Biochemist: The target is a bacterial transcription regulator PadR N-terminal domain-containing protein.

Target sequence: MDTLLSTRTAILTVLVQDRSFGLEIIEKVRARTEGKIVLDEGSVYPALKALEREGLVRSFEGEPLAERGGRPRRYYELTGEGRRAALEQKPAVSGGLLRPVGAF

Starting antibody Fv, numbered sequentially along each chain: VH: QVQLVQSGAEVKKPGASVKVSCKGSGYPFHSSFLHWVRQAPGQRLEWIGEIDFGTGETKYNQKFKGRVTLTVDISASTAYMELSSLRSEDTAVYYCARRSSTSPNTIWGQGTLVTVSS VL: DVVMTQSPLSLPVTPGEPASISCRSSQSLDDEFGFIYINWYLQKPGQSPQLLIYGLSYRASGVPDRFSGSGSGTDFTLKISRVEAEDVGVYYCMQRFFDSITFGQGTKVEIK

Predicted starting complex, target first:
Amino acid sequence: MDTLLSTRTAILTVLVQDRSFGLEIIEKVRARTEGKIVLDEGSVYPALKALEREGLVRSFEGEPLAERGGRPRRYYELTGEGRRAALEQKPAVSGGLLRPVGAF
Amino acid sequence: QVQLVQSGAEVKKPGASVKVSCKGSGYPFHSSFLHWVRQAPGQRLEWIGEIDFGTGETKYNQKFKGRVTLTVDISASTAYMELSSLRSEDTAVYYCARRSSTSPNTIWGQGTLVTVSS
Amino acid sequence: DVVMTQSPLSLPVTPGEPASISCRSSQSLDDEFGFIYINWYLQKPGQSPQLLIYGLSYRASGVPDRFSGSGSGTDFTLKISRVEAEDVGVYYCMQRFFDSITFGQGTKVEIK
């Protein structure tokens, strides 16, 4: 009741709406909750690895980027099992704390 | 500071192709989709497709599938829309647009008029 | 194919009075999580469109609170509580439902 969202639930909620990379997930959660939830790399990356081990997300490298010295970002997206897990948490995922940000 | 700047107006004959560029500045591009939308004179906005700058992955409005190709040149911070087999009904202003990955705001290019006439 | 139908298509207004624009979808837009991805845009004369409302009811940054969005199912509304002269232009609703992105016809708002 006093916990707004767990790190795992916050990640799932972002990834339901679109694939993302670690630093972007952190900023999406901060922005879409108006600063009420602020994640950090120390919590997000272990949670992403755990979710990947559980088969709930998968990751892949995007295009090489000149602005990062040719290092691509690692993107994460829900698997089919990940989407089913997010649906099982539907009250938290769709509870209104994270805003529905669409295409453009 | 953040801008999308499109290439200039084009005049084409039916059956030709056109390639419109959309150059971004002042932000990293890999964090969002870039969309293409057109507006024929006096008509509604019509979505053409999207491209993911980070992965190169595309999705197209089915009405344009087979005639449109979206690409990116990441080193030039430029996206391209190529539309082939032009018809007079393709006369429109073509826009690129993106949403910031961290903000609800939308950034639109200034538009590119493409005129297809015999 | 999701069809978006706006009404009215032309809306002459008097400054200071309220205005209301309706947008109707050909099918329910609730996704399986209960999200509704309806956006409202204003295209002022000679300009590119600008975002007013996203996600049904959320104002974009810098948009005055006289603009509000609401709706459910297939019926959606943009309201302007007190129209100002700077509000003239063409208003579009836009929906996203999975891979379908479509716009309404537009509503031209102009001063009487």

All structures and binding outcomes discussed here are computed predictions, not measurements.

The first round changes heavy-chain His30 to Thr, heavy-chain Ser31 to Asp and light-chain Phe33 to Leu. What happens?

Structural biologist: The variant ranks far worse, so the starting design remains the template. Originally, His30 rests against target Phe21, Leu65 and Arg73, Ser31 grazes Glu24, and Phe33 covers a hydrophobic patch including Val16, Ala86 and Leu87. The variant cannot be placed reliably, leaving the cause unclear.

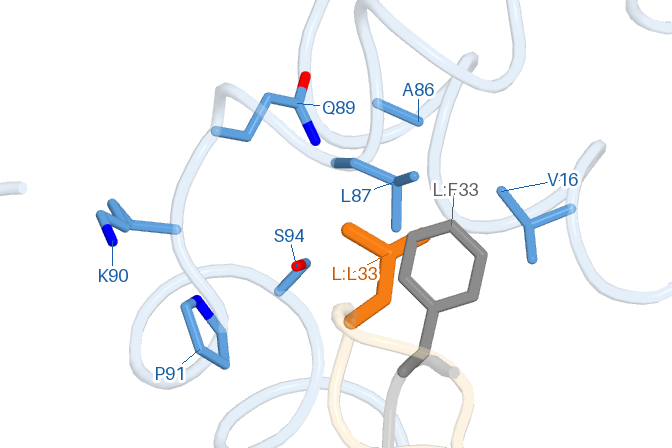
Light-chain Phe33 to Leu near target Val16, Ala86 and Leu87, with the old side chain gray, the new orange and the target blue. Dashes in these pictures mark polar contacts in a single prediction; a bond that most other predictions lack is treated as absent in the text.

Biochemist: What about heavy-chain Thr55 to Val?

Structural biologist: It ranks better and becomes the template. Threonine hydrogen-bonds to target Arg19 and touches Phe60, while the similarly sized valine packs against both and Tyr75. A methyl group probably suits this aromatic surface better than a hydroxyl.

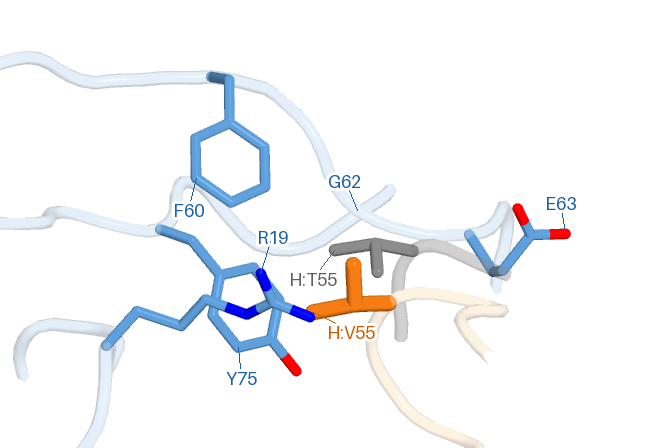
Heavy-chain Thr55 to Val beside target Arg19, Phe60 and Tyr75.

Biochemist: And heavy-chain Gly56 to Gln, Arg98 to Tyr and Pro104 to Ala?

Structural biologist: Together they are predicted to be neutral and are not kept. Gln56 reaches target Glu63, but positions 98 and 104 still only skim the target's C-terminal tail.

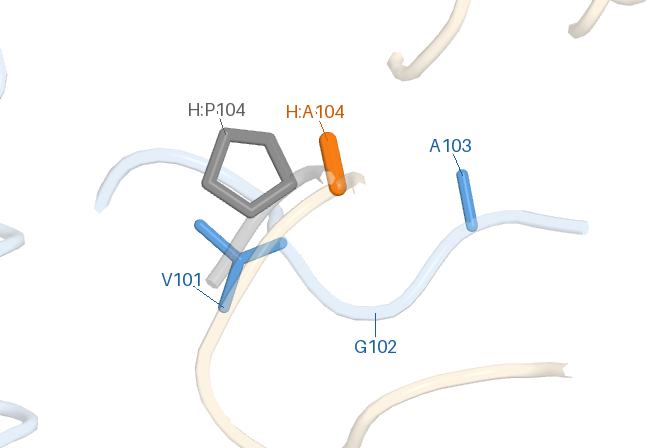
Heavy-chain Pro104 to Ala near target Gly102 and Ala103.

Biochemist: How do heavy-chain His30 to Thr and Thr102 to Val fare with light-chain Phe33 to Leu?

Structural biologist: They rank about level with the template, which stays. Thr30 preserves contacts with target Leu65 and Glu67, Val102 keeps Glu27 and Lys28, and Leu33 retains only Val16. This casts suspicion on the first round's heavy-chain Asp31, perhaps repelled by target Glu24, although the backgrounds differ.

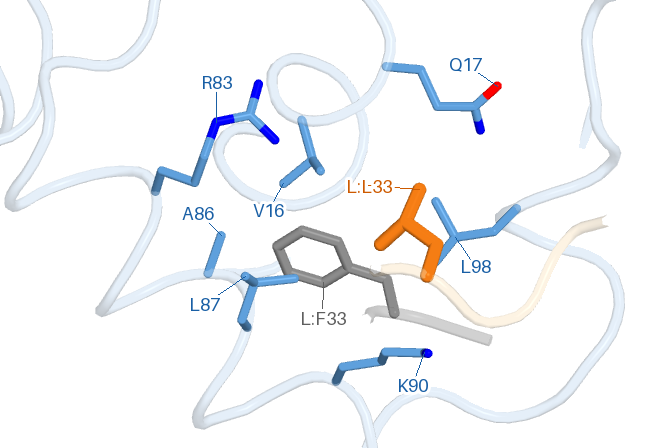
Light-chain Phe33 to Leu near target Val16, Arg83 and Leu87.

Biochemist: Next come heavy-chain Phe33 to Tyr, Gly56 to Arg and Thr106 to Ile.

Structural biologist: This set is expected to enhance affinity and is carried forward. Arg56 forms a salt bridge with target Glu63, which glycine hardly reached. The more hydrophobic Ile106 extends packing from target Phe104 to Ala103, and Tyr33 begins to brush Asp18 and Arg19. No substitution can be credited alone.

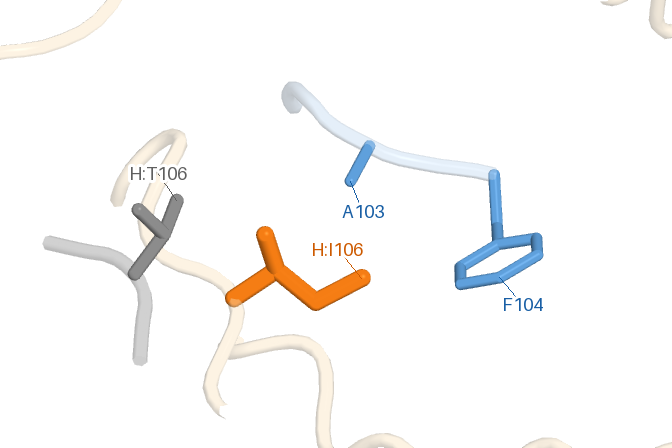
Heavy-chain Thr106 to Ile beside target Ala103 and Phe104.

Biochemist: What of heavy-chain Asp52 to Gln with light-chain Phe35 to Arg and Gly55 to Ala?

Structural biologist: The ranking hardly moves, so the template stands. Position 52 trades its salt bridge with target Arg19 for a hydrogen bond. Position 35 exchanges packing on target Gln17 and Pro100 for a bond to Val93's backbone, while Ala55 settles against Pro100. Gains and losses may cancel.

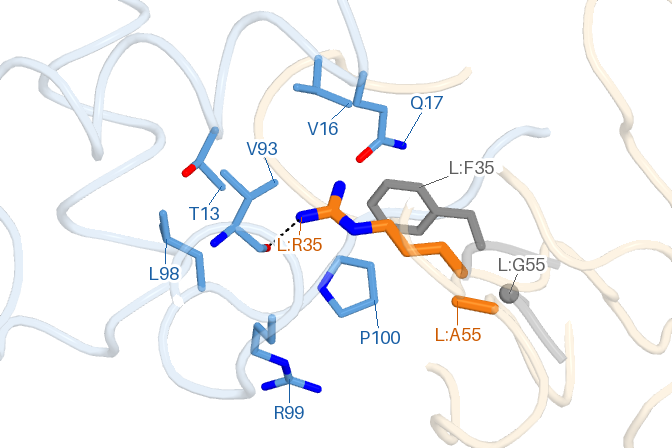
Light-chain Phe35 to Arg and Gly55 to Ala near target Gln17, Val93 and Pro100.

Biochemist: And light-chain Phe35 to Asp alone?

Structural biologist: That scores below the template. The short, charged side chain loses the ring's contacts with target Gln17 and Pro100 and, unlike arginine, apparently cannot reach another partner.

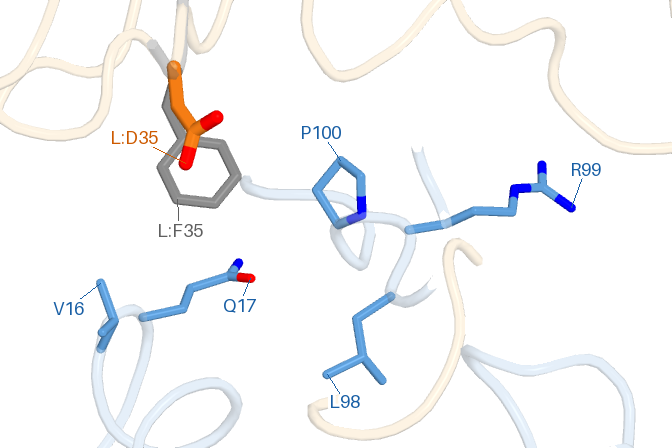
Light-chain Phe35 to Asp near target Gln17 and Pro100.

Biochemist: What does heavy-chain Ser101 to Asp do?

Structural biologist: It is expected to reduce affinity. Serine hydrogen-bonds to target Glu24, whereas aspartate brings negative charge close to both Glu24 and Asp18. Repulsion probably outweighs its new contact with Lys28.

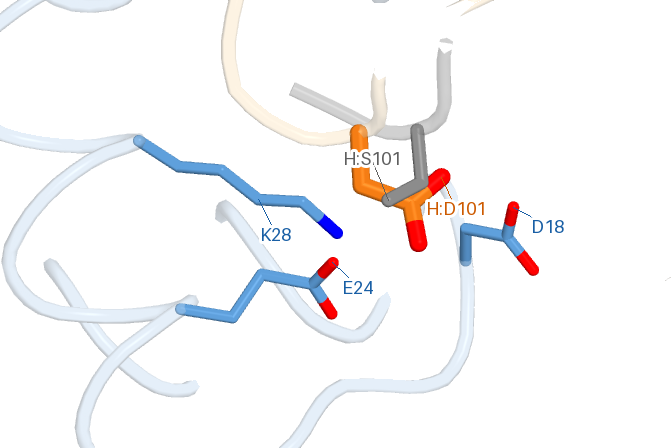
Heavy-chain Ser101 to Asp among target Asp18, Glu24 and Lys28.

Biochemist: How about heavy-chain Arg99 to Met?

Structural biologist: It ranks far lower. Methionine cannot reproduce arginine's salt bridge with target Asp18, and no dependable binding arrangement emerges. The positive charge plausibly helps anchor this loop.

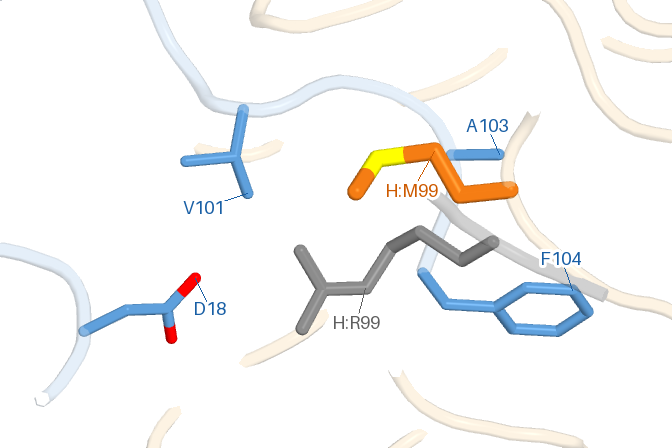
Heavy-chain Arg99 to Met, overlaid on the template's pose, near target Asp18 and Ala103.

Biochemist: Suppose light-chain Asp31 to Asn accompanies light-chain Phe35 to Asp.

Structural biologist: The pair is predicted to be strongly deleterious. Asp35 again loses target Gln17 and Pro100. The larger drop suggests that Asp31 matters too, but neither it nor asparagine steadily touches the target, so the contacts don't say why.

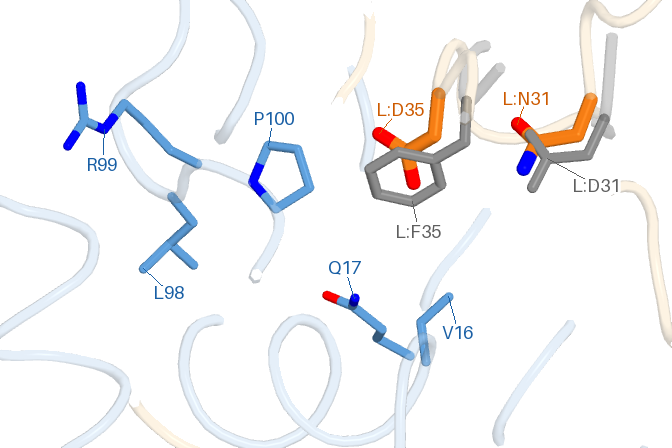
Light-chain Phe35 to Asp and Asp31 to Asn, with target Gln17 and Pro100.

Biochemist: What follows from light-chain Gly55 to Asp and Arg96 to Lys?

Structural biologist: They rank worse. Lysine still lies against target Phe104 but lacks arginine's hydrogen bond to its backbone. Asp55 presses a charge against nonpolar target Pro100, which glycine only grazed. Either could be responsible.

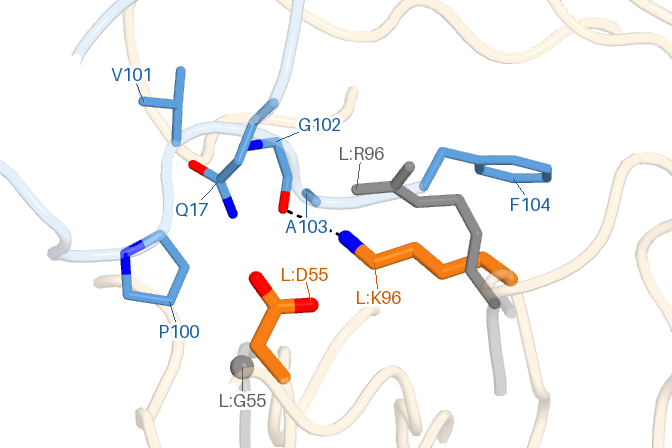
Light-chain Arg96 to Lys and Gly55 to Asp near target Pro100 and Phe104.

Biochemist: And heavy-chain Glu57 to Arg with light-chain Phe35 to Trp?

Structural biologist: This variant scores above the template and replaces it. Position 57 switches its salt bridge from target Arg19 to Glu77 and leans on Phe60. Tryptophan keeps target Gln17 and Pro100, adds Thr13, Val16 and Gly95, and hydrogen-bonds to the backbone at Gly95 and Leu98. Its larger ring seems to fill the site better, though both substitutions may contribute.

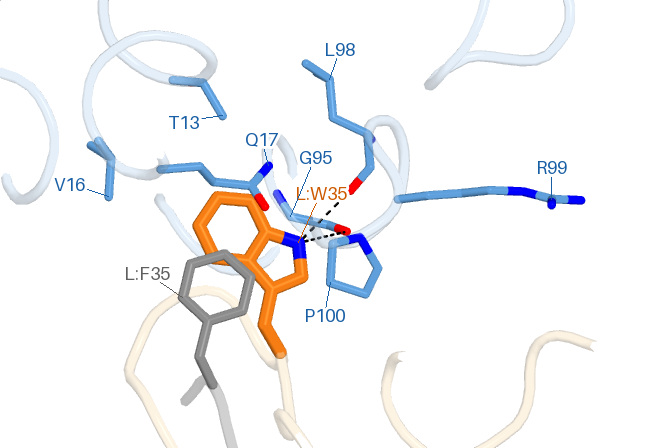
Light-chain Phe35 to Trp among target Thr13, Val16, Gln17, Gly95 and Pro100.

Biochemist: Next are heavy-chain Ile106 to Val and light-chain Leu56 to Ala.

Structural biologist: They rank lower. Valine still meets target Ala103 and Phe104, and position 56 has no stable target contact either way. Their direct contacts don't explain the drop.

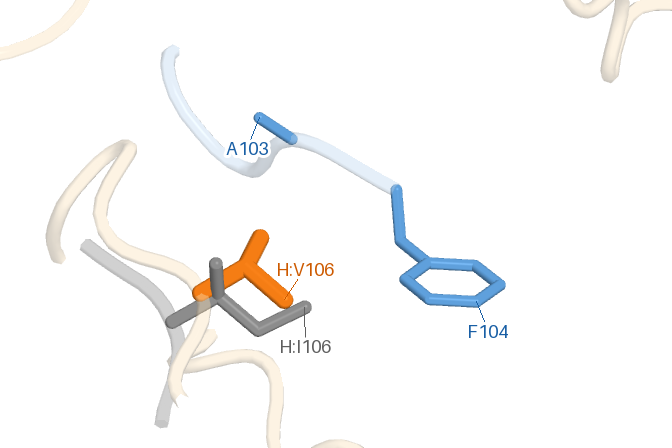
Heavy-chain Ile106 to Val beside target Ala103 and Phe104.

Biochemist: How does heavy-chain Asp52 to Pro fare with light-chain Tyr54 to His?

Structural biologist: The combination is predicted to be deleterious. Proline gives up the salt bridge with target Arg19, and histidine loses tyrosine's hydrogen bond to target Arg99, touching Val101 instead. Either polar loss could matter.

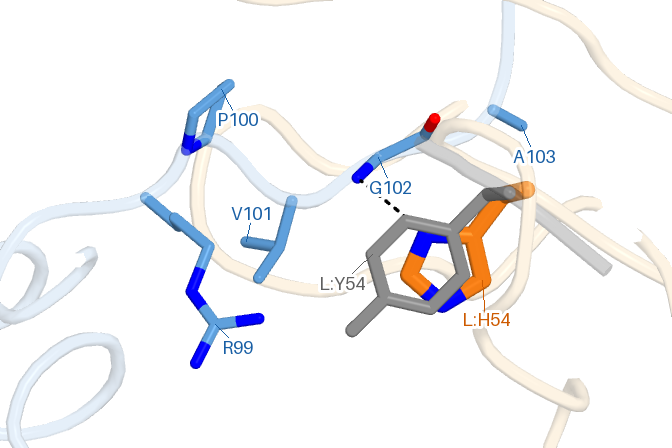
Light-chain Tyr54 to His near target Arg99, Val101 and Gly102.

Biochemist: What about heavy-chain Ser31 to Val and Arg99 to Ala, plus light-chain Tyr58 to Leu?

Structural biologist: That round scores below the template. Alanine loses arginine's bonds to target Asp18 and the Ala103 backbone, and Leu58 lets go of target Pro100. Val31's closer packing against target Phe21 and Glu24 apparently cannot compensate.

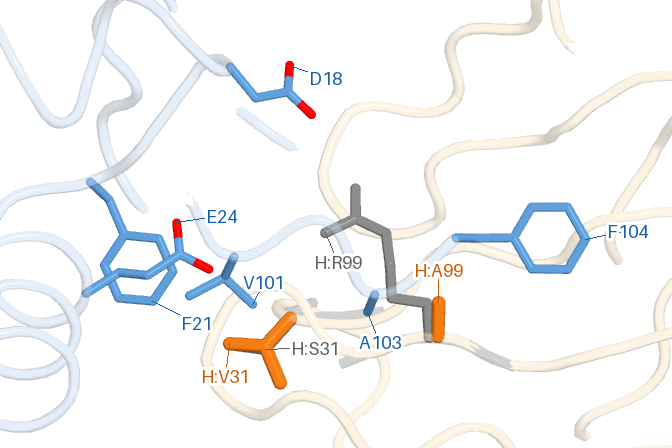
Heavy-chain Arg99 to Ala and Ser31 to Val near target Asp18, Phe21, Glu24 and Ala103.

Biochemist: And light-chain Asp30 to Glu?

Structural biologist: It ranks worse. Neither residue steadily contacts the target, so the effect may be indirect. Nearby light-chain Glu32 loses target Pro91 and gains Arg83, hinting at a shifted loop.

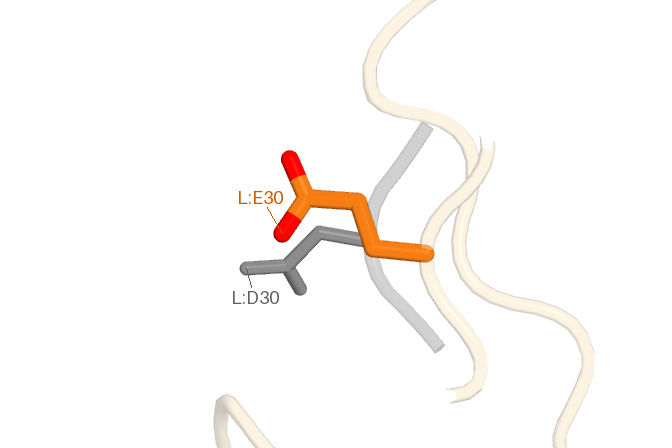
Light-chain Asp30 to Glu, with no target residue close enough to draw.

Biochemist: What happens with heavy-chain Arg57 to Glu and light-chain Phe33 to Leu?

Structural biologist: They are expected to reduce affinity sharply. Glu57 returns to target Arg19, abandoning Glu77 and Phe60. Leucine keeps target Val16 but loses Thr13, Ala86, Leu87 and Pro91. Both residues were tolerated together earlier, so their cost probably depends on the surrounding design.

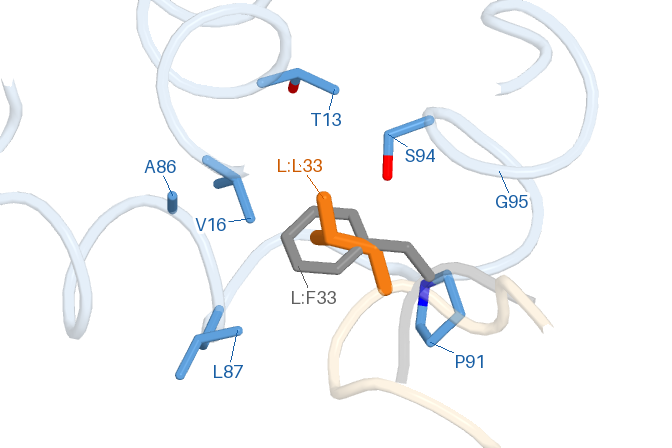
Light-chain Phe33 to Leu near target Thr13, Val16, Leu87 and Pro91.

Biochemist: Which design comes out best overall?

Structural biologist: The template from round twelve, which ranks far higher than the start and has a confidently predicted interface. It carries heavy-chain Tyr33, Val55, Arg56, Arg57 and Ile106, plus light-chain Trp35.

Final sequence: VH: QVQLVQSGAEVKKPGASVKVSCKGSGYPFHSSYLHWVRQAPGQRLEWIGEIDFGVRRTKYNQKFKGRVTLTVDISASTAYMELSSLRSEDTAVYYCARRSSTSPNIIWGQGTLVTVSS VL: DVVMTQSPLSLPVTPGEPASISCRSSQSLDDEFGWIYINWYLQKPGQSPQLLIYGLSYRASGVPDRFSGSGSGTDFTLKISRVEAEDVGVYYCMQRFFDSITFGQGTKVEIK

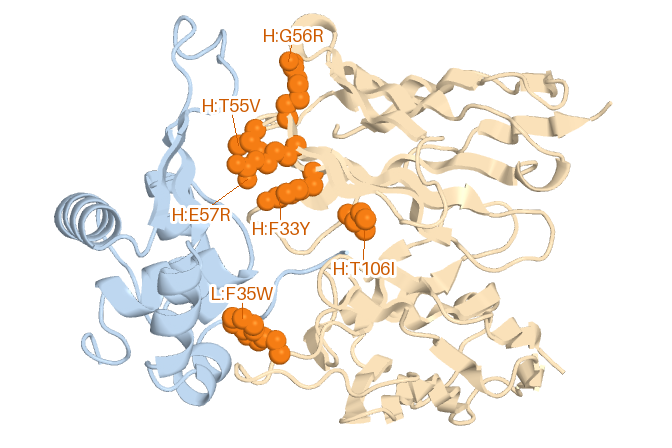
The final complex, with the target pale blue, the binder pale orange and side chains that differ from the start as orange spheres.

Biochemist: So what does this target want from a binder?

Structural biologist: The predictions favor a hydrophobic pocket between the antibody chains for target Phe104, lined by residues such as heavy-chain Trp47 and Ile106, with light-chain Arg96 holding its backbone. They also favor large aromatics at light-chain 33 and 35, covering target Val16, Leu87 and Pro100.

On the heavy chain, the preferred pattern is a small nonpolar residue at 55 against target Phe60 and Tyr75, together with complementary charges. Arg99, Arg56 and Arg57 face target Asp18, Glu63 and Glu77 respectively, and Asp52 faces target Arg19. Several of these preferences rest on combined substitutions.

The clearest things to avoid, each predicted from a single substitution, are removing the charge of heavy-chain Arg99, placing aspartate at heavy-chain 101 beside the target's acidic residues, and replacing the ring at light-chain 35 with aspartate.